Student: The target is Protein HGH1 homolog from Sordariomycetes, possibly a single domain of it: MPTELEELVGFIADPKPEIRALATEHLIPYSTSQPDIFKVESYKPVKNLKLLIRDNPKIAEHVITILINLAADRDVLEILATDDKFLDEILRQIIVSKRIHYSVPMS

The starting nanobody, numbered sequentially along its chain, is: DVQLQESGGGSVQAGGSLTLSCTASGLENILYRLGWYRQAPGKERELIATISISGRPKYKDSVQGRFIITRDNTGDNTKSTVTLQMNRLKPEDTAVYYCNTRYILTGVETWGQGTRVTVSS

Predicted structure:
Amino acid sequence: MPTELEELVGFIADPKPEIRALATEHLIPYSTSQPDIFKVESYKPVKNLKLLIRDNPKIAEHVITILINLAADRDVLEILATDDKFLDEILRQIIVSKRIHYSVPMS
Amino acid sequence: DVQLQESGGGSVQAGGSLTLSCTASGLENILYRLGWYRQAPGKERELIATISISGRPKYKDSVQGRFIITRDNTGDNTKSTVTLQMNRLKPEDTAVYYCNTRYILTGVETWGQGTRVTVSS
């Protein structure tokens, strides 16, 4: 049976952007403290988060923060690091983001 | 501020049915667990049914199969109605029934005033 926190994770894929924004904002602390909630259903939450890096800027910012935190987990890191389409999209978002003013090829 | 408005209590003969309703207003979003508790005279208040933020019900064993909890969220997510359909009522179900919300992010709870249910044999 899913916990209430796992149900919040399910809202990542909600069709309403305000619900996705609510979920992604409030899941940030749990991406550090409880990474296992993102591994349910064969990593379905991680797969959904990857799709949201192309969402509106506020949601994308929350999602990128979550994915950075999850990359500390070896299992999630392997999934992210072996997905060429995702890596290409992250680089595109970094260029658009004000967090990095010019590309730095050190990875 | 969350405000709760309960209705539907009353007296019924054993074997009968009642429907309790509670409208929660002033919600910030949809992240509230909704529930029903009851308190019989001289006993502690007990949780009897909850419905999660995604609509998943959970029941105390003594009411499983007889009670049905449902929720209906409004389109703007600032109001929810939680309903408790009580079937095959027994004298042991006599209690004051309380509607409850719990905001899952903070754990803050809000309680209704209670509605009395009396089941006579």

Tutor: Every structure and outcome here is a computed prediction, not a laboratory measurement.

Student: The first design makes Leu31Phe and Arg33Phe in the binder's CDR1. What is your best estimate: do they strengthen, weaken or preserve binding?

Tutor: The start has no reliable placement on the target, so neither old residue has known partners. The edits weaken binding, by this estimate. The variant is equally hard to place, leaving no contacts to explain why. The start remains the parent, the design that receives the next edits.

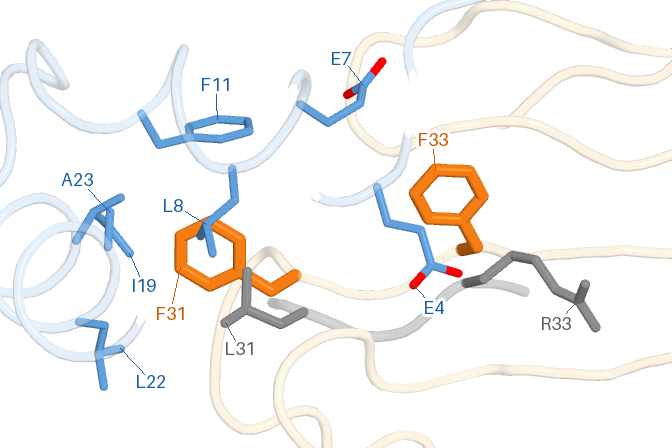
Leu31Phe and Arg33Phe near the target's Glu4, Leu8 and Leu22, with old side chains gray, new ones orange and target residues blue. The close-ups each come from a single predicted structure, whose polar contacts are dashed; only those that persist from model to model count as bonds in the text.

Student: I'm thinking about Asn29Ser in CDR1 with Arg56Ser in CDR2. Worth it?

Tutor: Neither old residue has an established contact. Probably not, as binding is predicted to fall. Both side chains shrink and a positive charge goes, but the pose is too uncertain to say which matters.

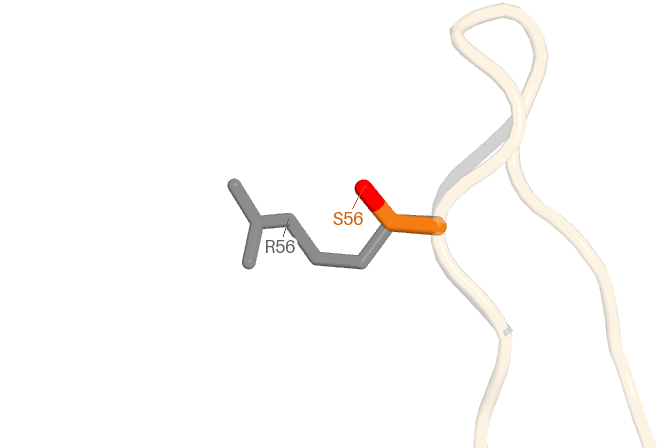
Arg56Ser, with the old binder laid onto the new pose and no target residue close enough to draw.

Student: Would Ile30Lys with Arg33Val make a stronger or a weaker candidate?

Tutor: The partners of both CDR1 residues are unknown. Weaker, the prediction suggests. Moving the positive charge along the loop produces no dependable binding arrangement.

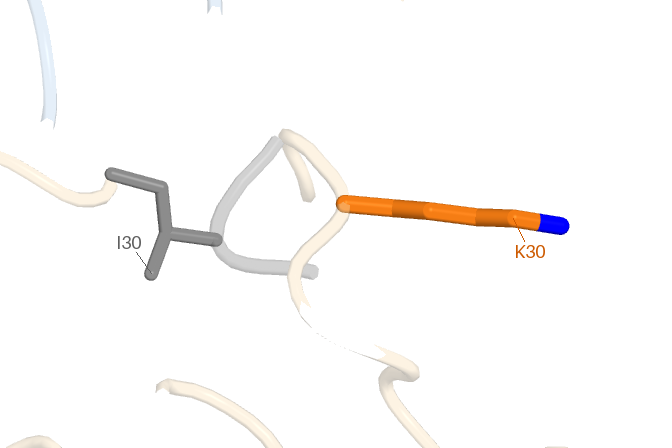
Ile30Lys, with the old binder laid onto the new pose and no target residue in range.

Student: How does Asn29Ser change affinity when paired with Lys58Tyr in CDR2?

Tutor: Lys58, like Asn29, has no contact we can trust. The pair probably lowers predicted affinity. The pose stays unresolved, and although Ser29 has now featured in both pairings, it is never tested alone.

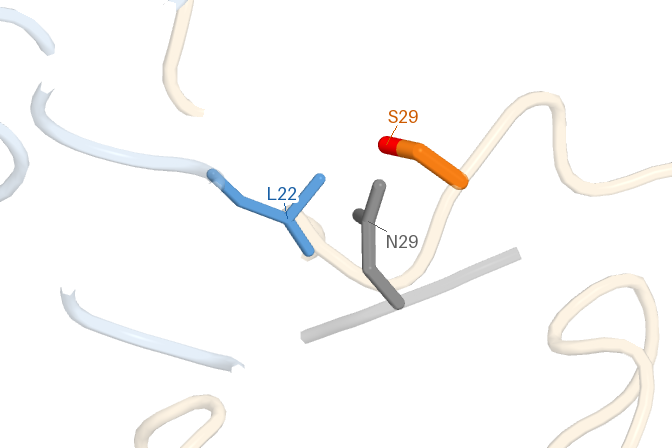
Asn29Ser beside the target's Leu22.

Student: Is binding better after Glu28Thr in CDR1 with Lys58Tyr, or not?

Tutor: Again, the old residues have no assignable neighbours. It's predicted to be worse. Removing these opposite charges leaves the placement in doubt, so the parent stays.

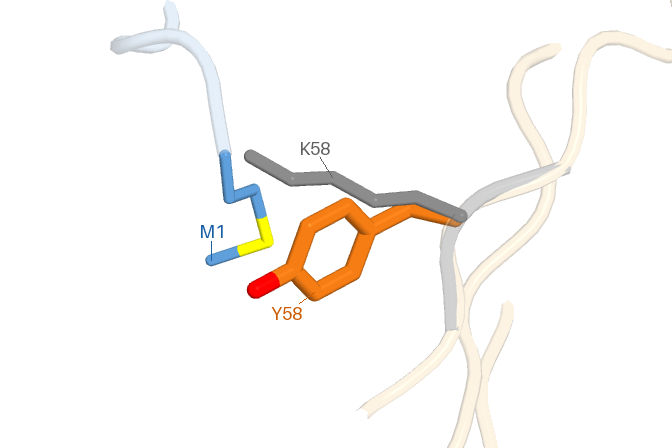
Lys58Tyr near the target's Met1, with the old binder laid onto the new pose.

Student: Does a design with Ser52Thr and Arg56Val in CDR2 bind less well than the parent?

Tutor: What Ser52 and Arg56 touch in the start is unclear. Yes, less well, according to the prediction. Both replacements branch close to the backbone, which can constrain a loop, but there is no trustworthy pose to check that against.

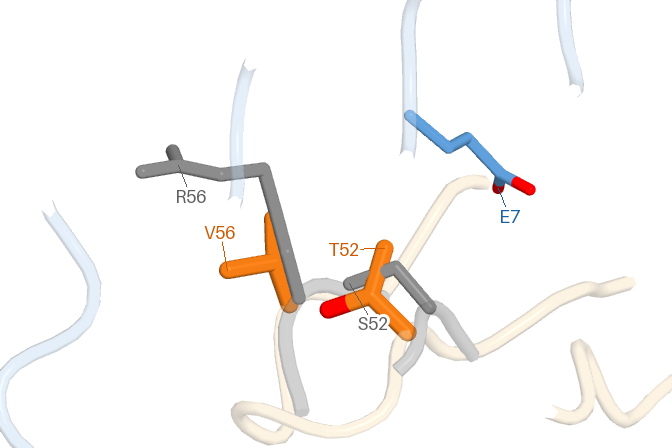
Ser52Thr and Arg56Val near the target's Glu7, with the old binder laid onto the new pose.

Student: Would you estimate that Ile30Asp with Arg33Leu strengthens, weakens or preserves binding?

Tutor: These CDR1 residues still have no defined partners. Weakens, by this estimate. The loop becomes more negative, and the binder finds no convincing site.

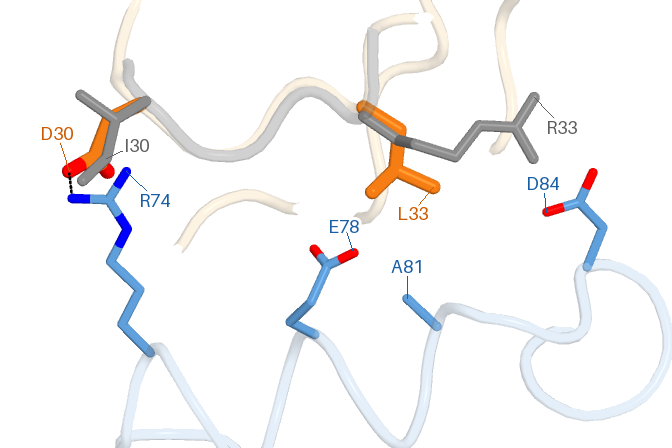
Ile30Asp and Arg33Leu with the target's Arg74, Glu78, Ala81 and Asp84, the old binder laid onto the new pose.

Student: What about Ile104Lys and Leu105His in CDR3? Worth making?

Tutor: Both old residues are hydrophobic, with undetermined contacts. Probably not, since a drop in binding is predicted. Polar replacements might remove useful nonpolar surface, though the uncertain pose can't confirm it. We keep the start.

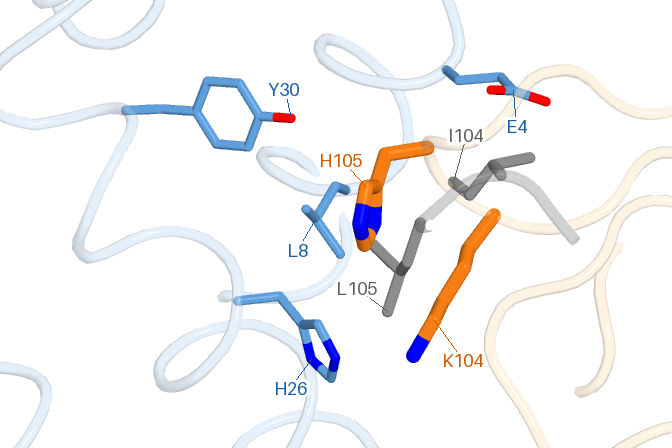
Ile104Lys and Leu105His near the target's Glu4, Leu8, His26 and Tyr30.

Student: Is Glu28Tyr in CDR1 with Ser54Ala in CDR2 a stronger or a weaker candidate?

Tutor: Neither Glu28 nor Ser54 can be placed against the target beforehand. Stronger, it seems from the prediction, and this becomes the parent. A pose now emerges: Ala54 rests against the target's Glu7 and hydrogen-bonds to it through the backbone. Tyr28 makes no consistent contact. Shedding a negative charge may help near an acidic surface, but we can't divide the credit between the edits.

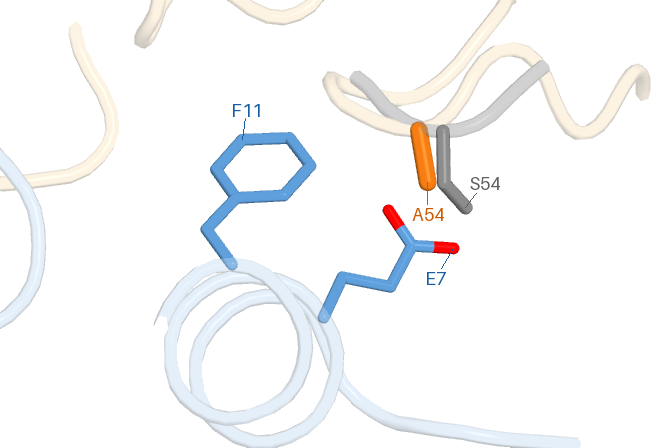
Ser54Ala with the target's Glu7 and Phe11.

Student: How do Asn29Tyr in CDR1 and Tyr103His in CDR3 change affinity?

Tutor: In the parent, Asn29 lies against the target's Leu22, while Tyr103 has no regular partner. They probably raise predicted affinity by a lot, and both are carried forward.

Tyr29 meets the target's Phe11, and His103 remains unengaged. CDR1 also rearranges: Tyr28 now covers the target's Leu22, which the binder's Leu31 leaves, and Ile30 gains the target's Leu8 and Ala23. The loop appears to fit the hydrophobic helical surface better. That points toward Tyr29, although no design separates it from His103.

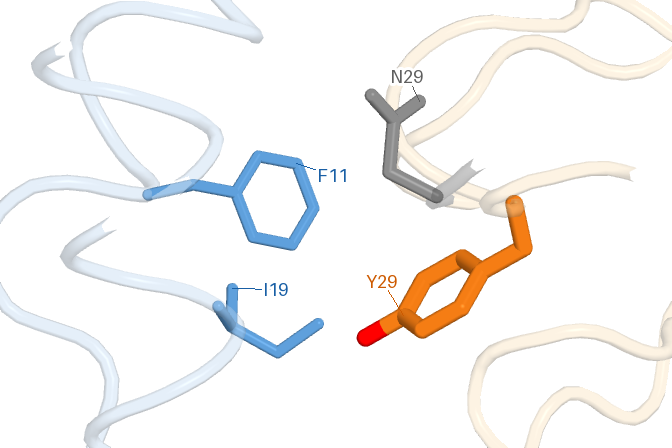
Asn29Tyr with the target's Phe11 and Ile19, the old binder laid onto the new pose.

Student: Is binding better after Ile30Arg with Arg102Tyr in CDR3?

Tutor: Ile30 nestles among the target's Leu8, Phe11, Ile19, Leu22 and Ala23, and Arg102 forms a salt bridge with its Glu4. No, binding is predicted to be far worse, so the parent stands.

Arg30 reaches the target's Asp14 for a salt bridge but gives up Leu8 and Ala23. The binder's Tyr29 comes off Phe11, and its framework Asn77 loses hydrogen bonds to the target's Lys16 and Glu18. Tyr102 holds nothing steadily, although the binder's Arg33 takes over Glu4 and its Leu31 regains Leu22. A long, charged side chain probably suits that hydrophobic patch poorly, even with a salt bridge available.

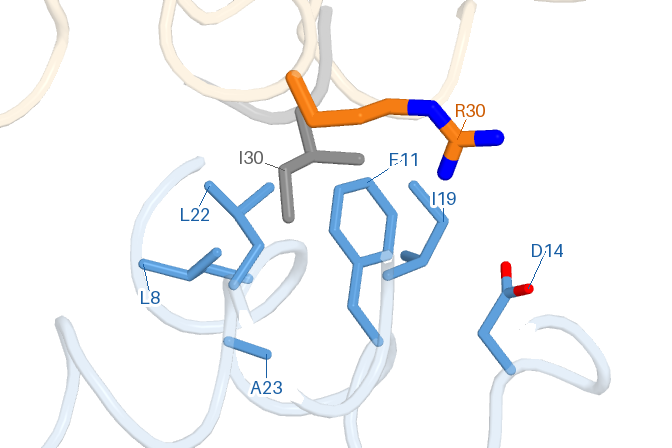
Ile30Arg among the target's Leu8, Phe11, Asp14, Ile19, Leu22 and Ala23.

Student: Does Gly55Ser in CDR2 with Arg102Glu bind less well than the parent?

Tutor: Gly55 has no lasting contact, and Arg102 has that bridge to the target's Glu4. No, it's predicted to bind about as well, and the parent is retained. Neither new residue engages the target. The binder's Arg33 again bridges to Glu4, and its Ser52 moves against Glu4 too. That substitution may explain why a charge reversal is tolerated. It also suggests, without proving it, that Arg30 was the costlier edit in the previous design.

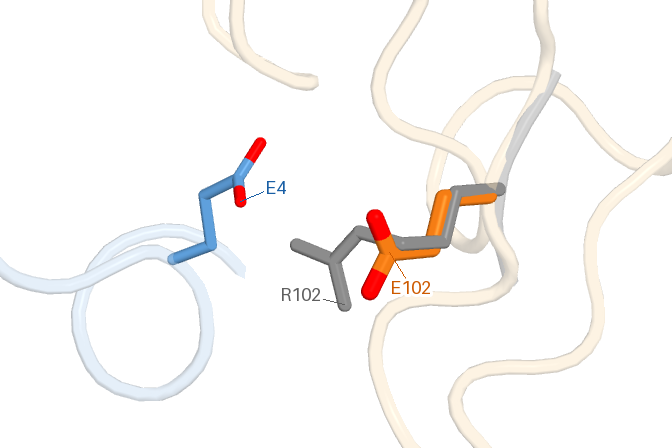
Arg102Glu with the target's Glu4.

Student: What is your estimate for Tyr28Gly with Arg102Leu: binding strengthened, weakened or preserved?

Tutor: Tyr28 covers the target's Leu22, and Arg102 pairs with its Glu4. Greatly weakened, by this estimate, and the binder no longer has a dependable pose. Glycine removes the ring and loosens the backbone. Since the parent could spare Arg102 in the last design, I suspect position 28, though leucine at 102 may carry its own cost.

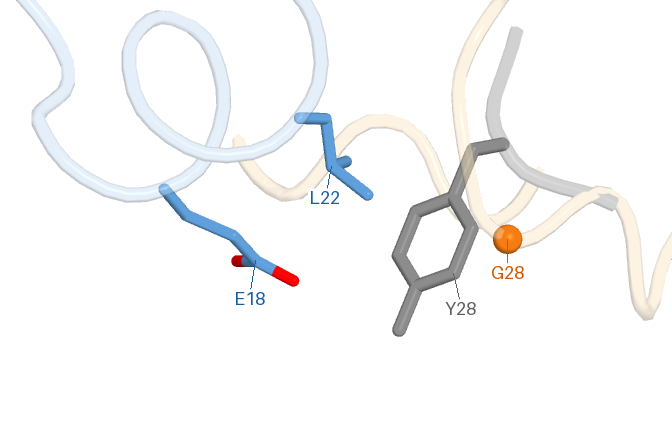
Tyr28Gly with the target's Glu18 and Leu22, the variant laid onto the earlier design's pose.

Student: I'm considering Arg56Ser with Leu105Ala. Worth it?

Tutor: Arg56 lies along the target's Met1 and Pro2 and forms a salt bridge with Glu7. Leu105 sits against the target's Leu8, His26 and Tyr30. Probably not, because binding is predicted to decline. Ser56 only grazes Met1 and Glu7, and Ala105 just brushes Tyr30. Both seem too short to do their predecessors' work, and either could account for the loss.

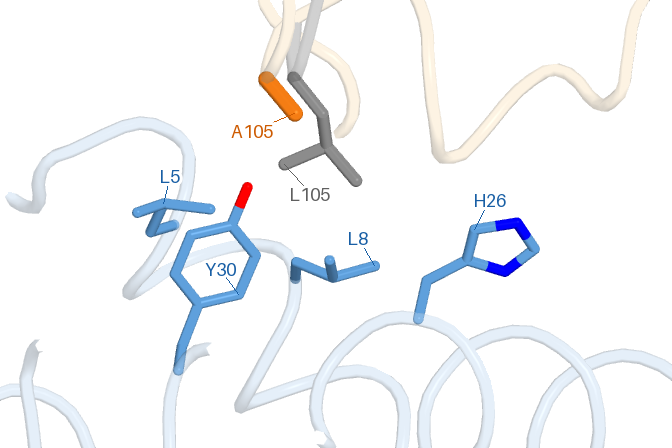
Leu105Ala with the target's Leu5, Leu8, His26 and Tyr30.

Student: Would Leu31Ser with Ser52Thr be a stronger or a weaker candidate?

Tutor: Leu31 contacts the target's Leu8 and His26, while Ser52 hydrogen-bonds to its Glu7. Much weaker, it seems from the prediction, with the placement becoming unreliable. Serine at 31 would leave hydrophobic surface uncovered. Threonine keeps a hydroxyl at 52, but its extra methyl might crowd the hydrogen bond. These possibilities can't be separated, and neither edit is kept.

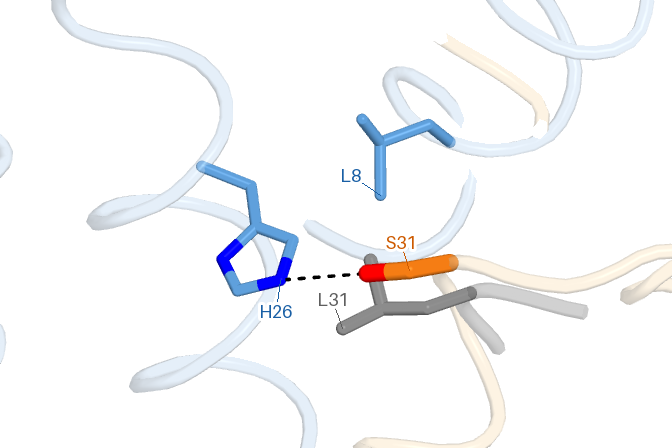
Leu31Ser with the target's Leu8 and His26.

Student: How does affinity change with Tyr28Val and Ile104Leu?

Tutor: Tyr28 rests on the target's Leu22, and Ile104 on its Glu4 and Leu8. Predicted affinity probably falls a long way, so the parent is unchanged. Both replacements keep those partners, and the only contact lost is between the binder's Leu105 and the target's Leu8. That hardly explains so large a drop. Shape may matter, since valine covers less than tyrosine and leucine branches differently from isoleucine.

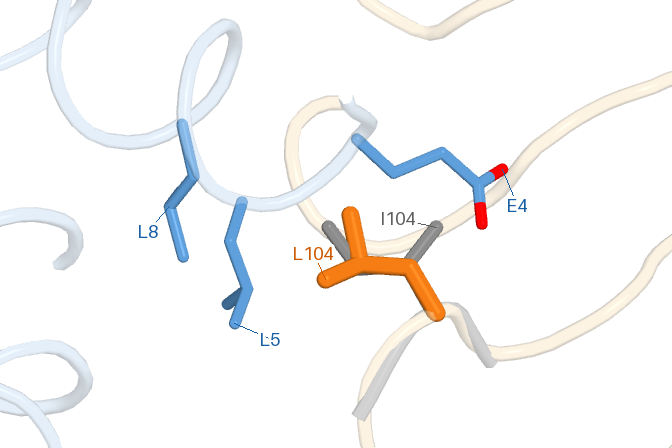
Ile104Leu with the target's Glu4, Leu5 and Leu8.

Student: Is binding better after Leu31Phe with Ala54Arg, or not?

Tutor: Leu31 touches the target's Leu8 and His26, and Ala54 sits against its Glu7 with a backbone hydrogen bond. Better, yes, as predicted, and both edits are kept.

Phe31 retains its partners and adds the target's Leu22. Arg54 preserves the Glu7 interactions and extends to the target's Phe11, with no salt bridge seen. The binder's framework Gly75 gains a backbone hydrogen bond to the target's Lys16, while its Leu105 loses His26. Both larger side chains plausibly cover more nonpolar surface, though neither is isolated. Phe31 also appeared in the unfavorable first design, so its value may depend on the companion edit or on the remodelled loop around it.

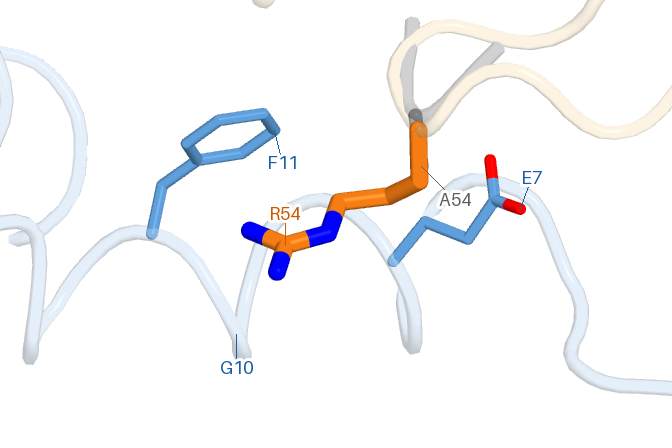
Ala54Arg with the target's Glu7, Gly10 and Phe11.

Student: Which design is best overall?

Tutor: That last one, which has a confident modelled interface and is predicted to bind far better than the start. It carries Glu28Tyr, Asn29Tyr, Leu31Phe, Ser54Arg (by way of alanine) and Tyr103His: DVQLQESGGGSVQAGGSLTLSCTASGLYYIFYRLGWYRQAPGKERELIATISIRGRPKYKDSVQGRFIITRDNTGDNTKSTVTLQMNRLKPEDTAVYYCNTRHILTGVETWGQGTRVTVSS

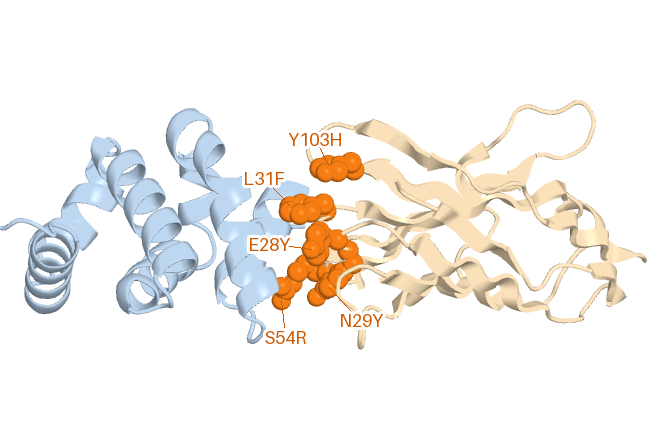
The whole final complex, with the target pale blue, the binder pale orange and side chains that differ from the start as orange spheres.

Student: So what does this target want from a binder?

Tutor: The predictions favor broad hydrophobic coverage of the target's helical Leu8, Phe11, Ile19, Leu22 and Ala23. CDR1 supplies much of it, with a nonpolar Ile30 amid aromatic residues at 28, 29 and 31, and Tyr28 also hydrogen-bonds to the target's Glu18. The binder's Ile53, Ile104 and Leu105 close in around the target's Leu8.

Beside that patch, they favor hydrogen-bond donors and positive charge. The target's Glu7 is held by the binder's Ser52, Arg56 and the backbone at 54. The target's Glu4 pairs with an arginine, though Arg33 can apparently stand in for Arg102. Framework Gly75 and Asn77 add hydrogen bonds at the target's Lys16 and Glu18 edge.

They disfavor charge at binder position 30, smaller side chains at 28, 31, 56 and 105, and even the modest swaps Ser52Thr and Ile104Leu. All of these were tested in pairs, so each warning is an inference about its share of the predicted loss.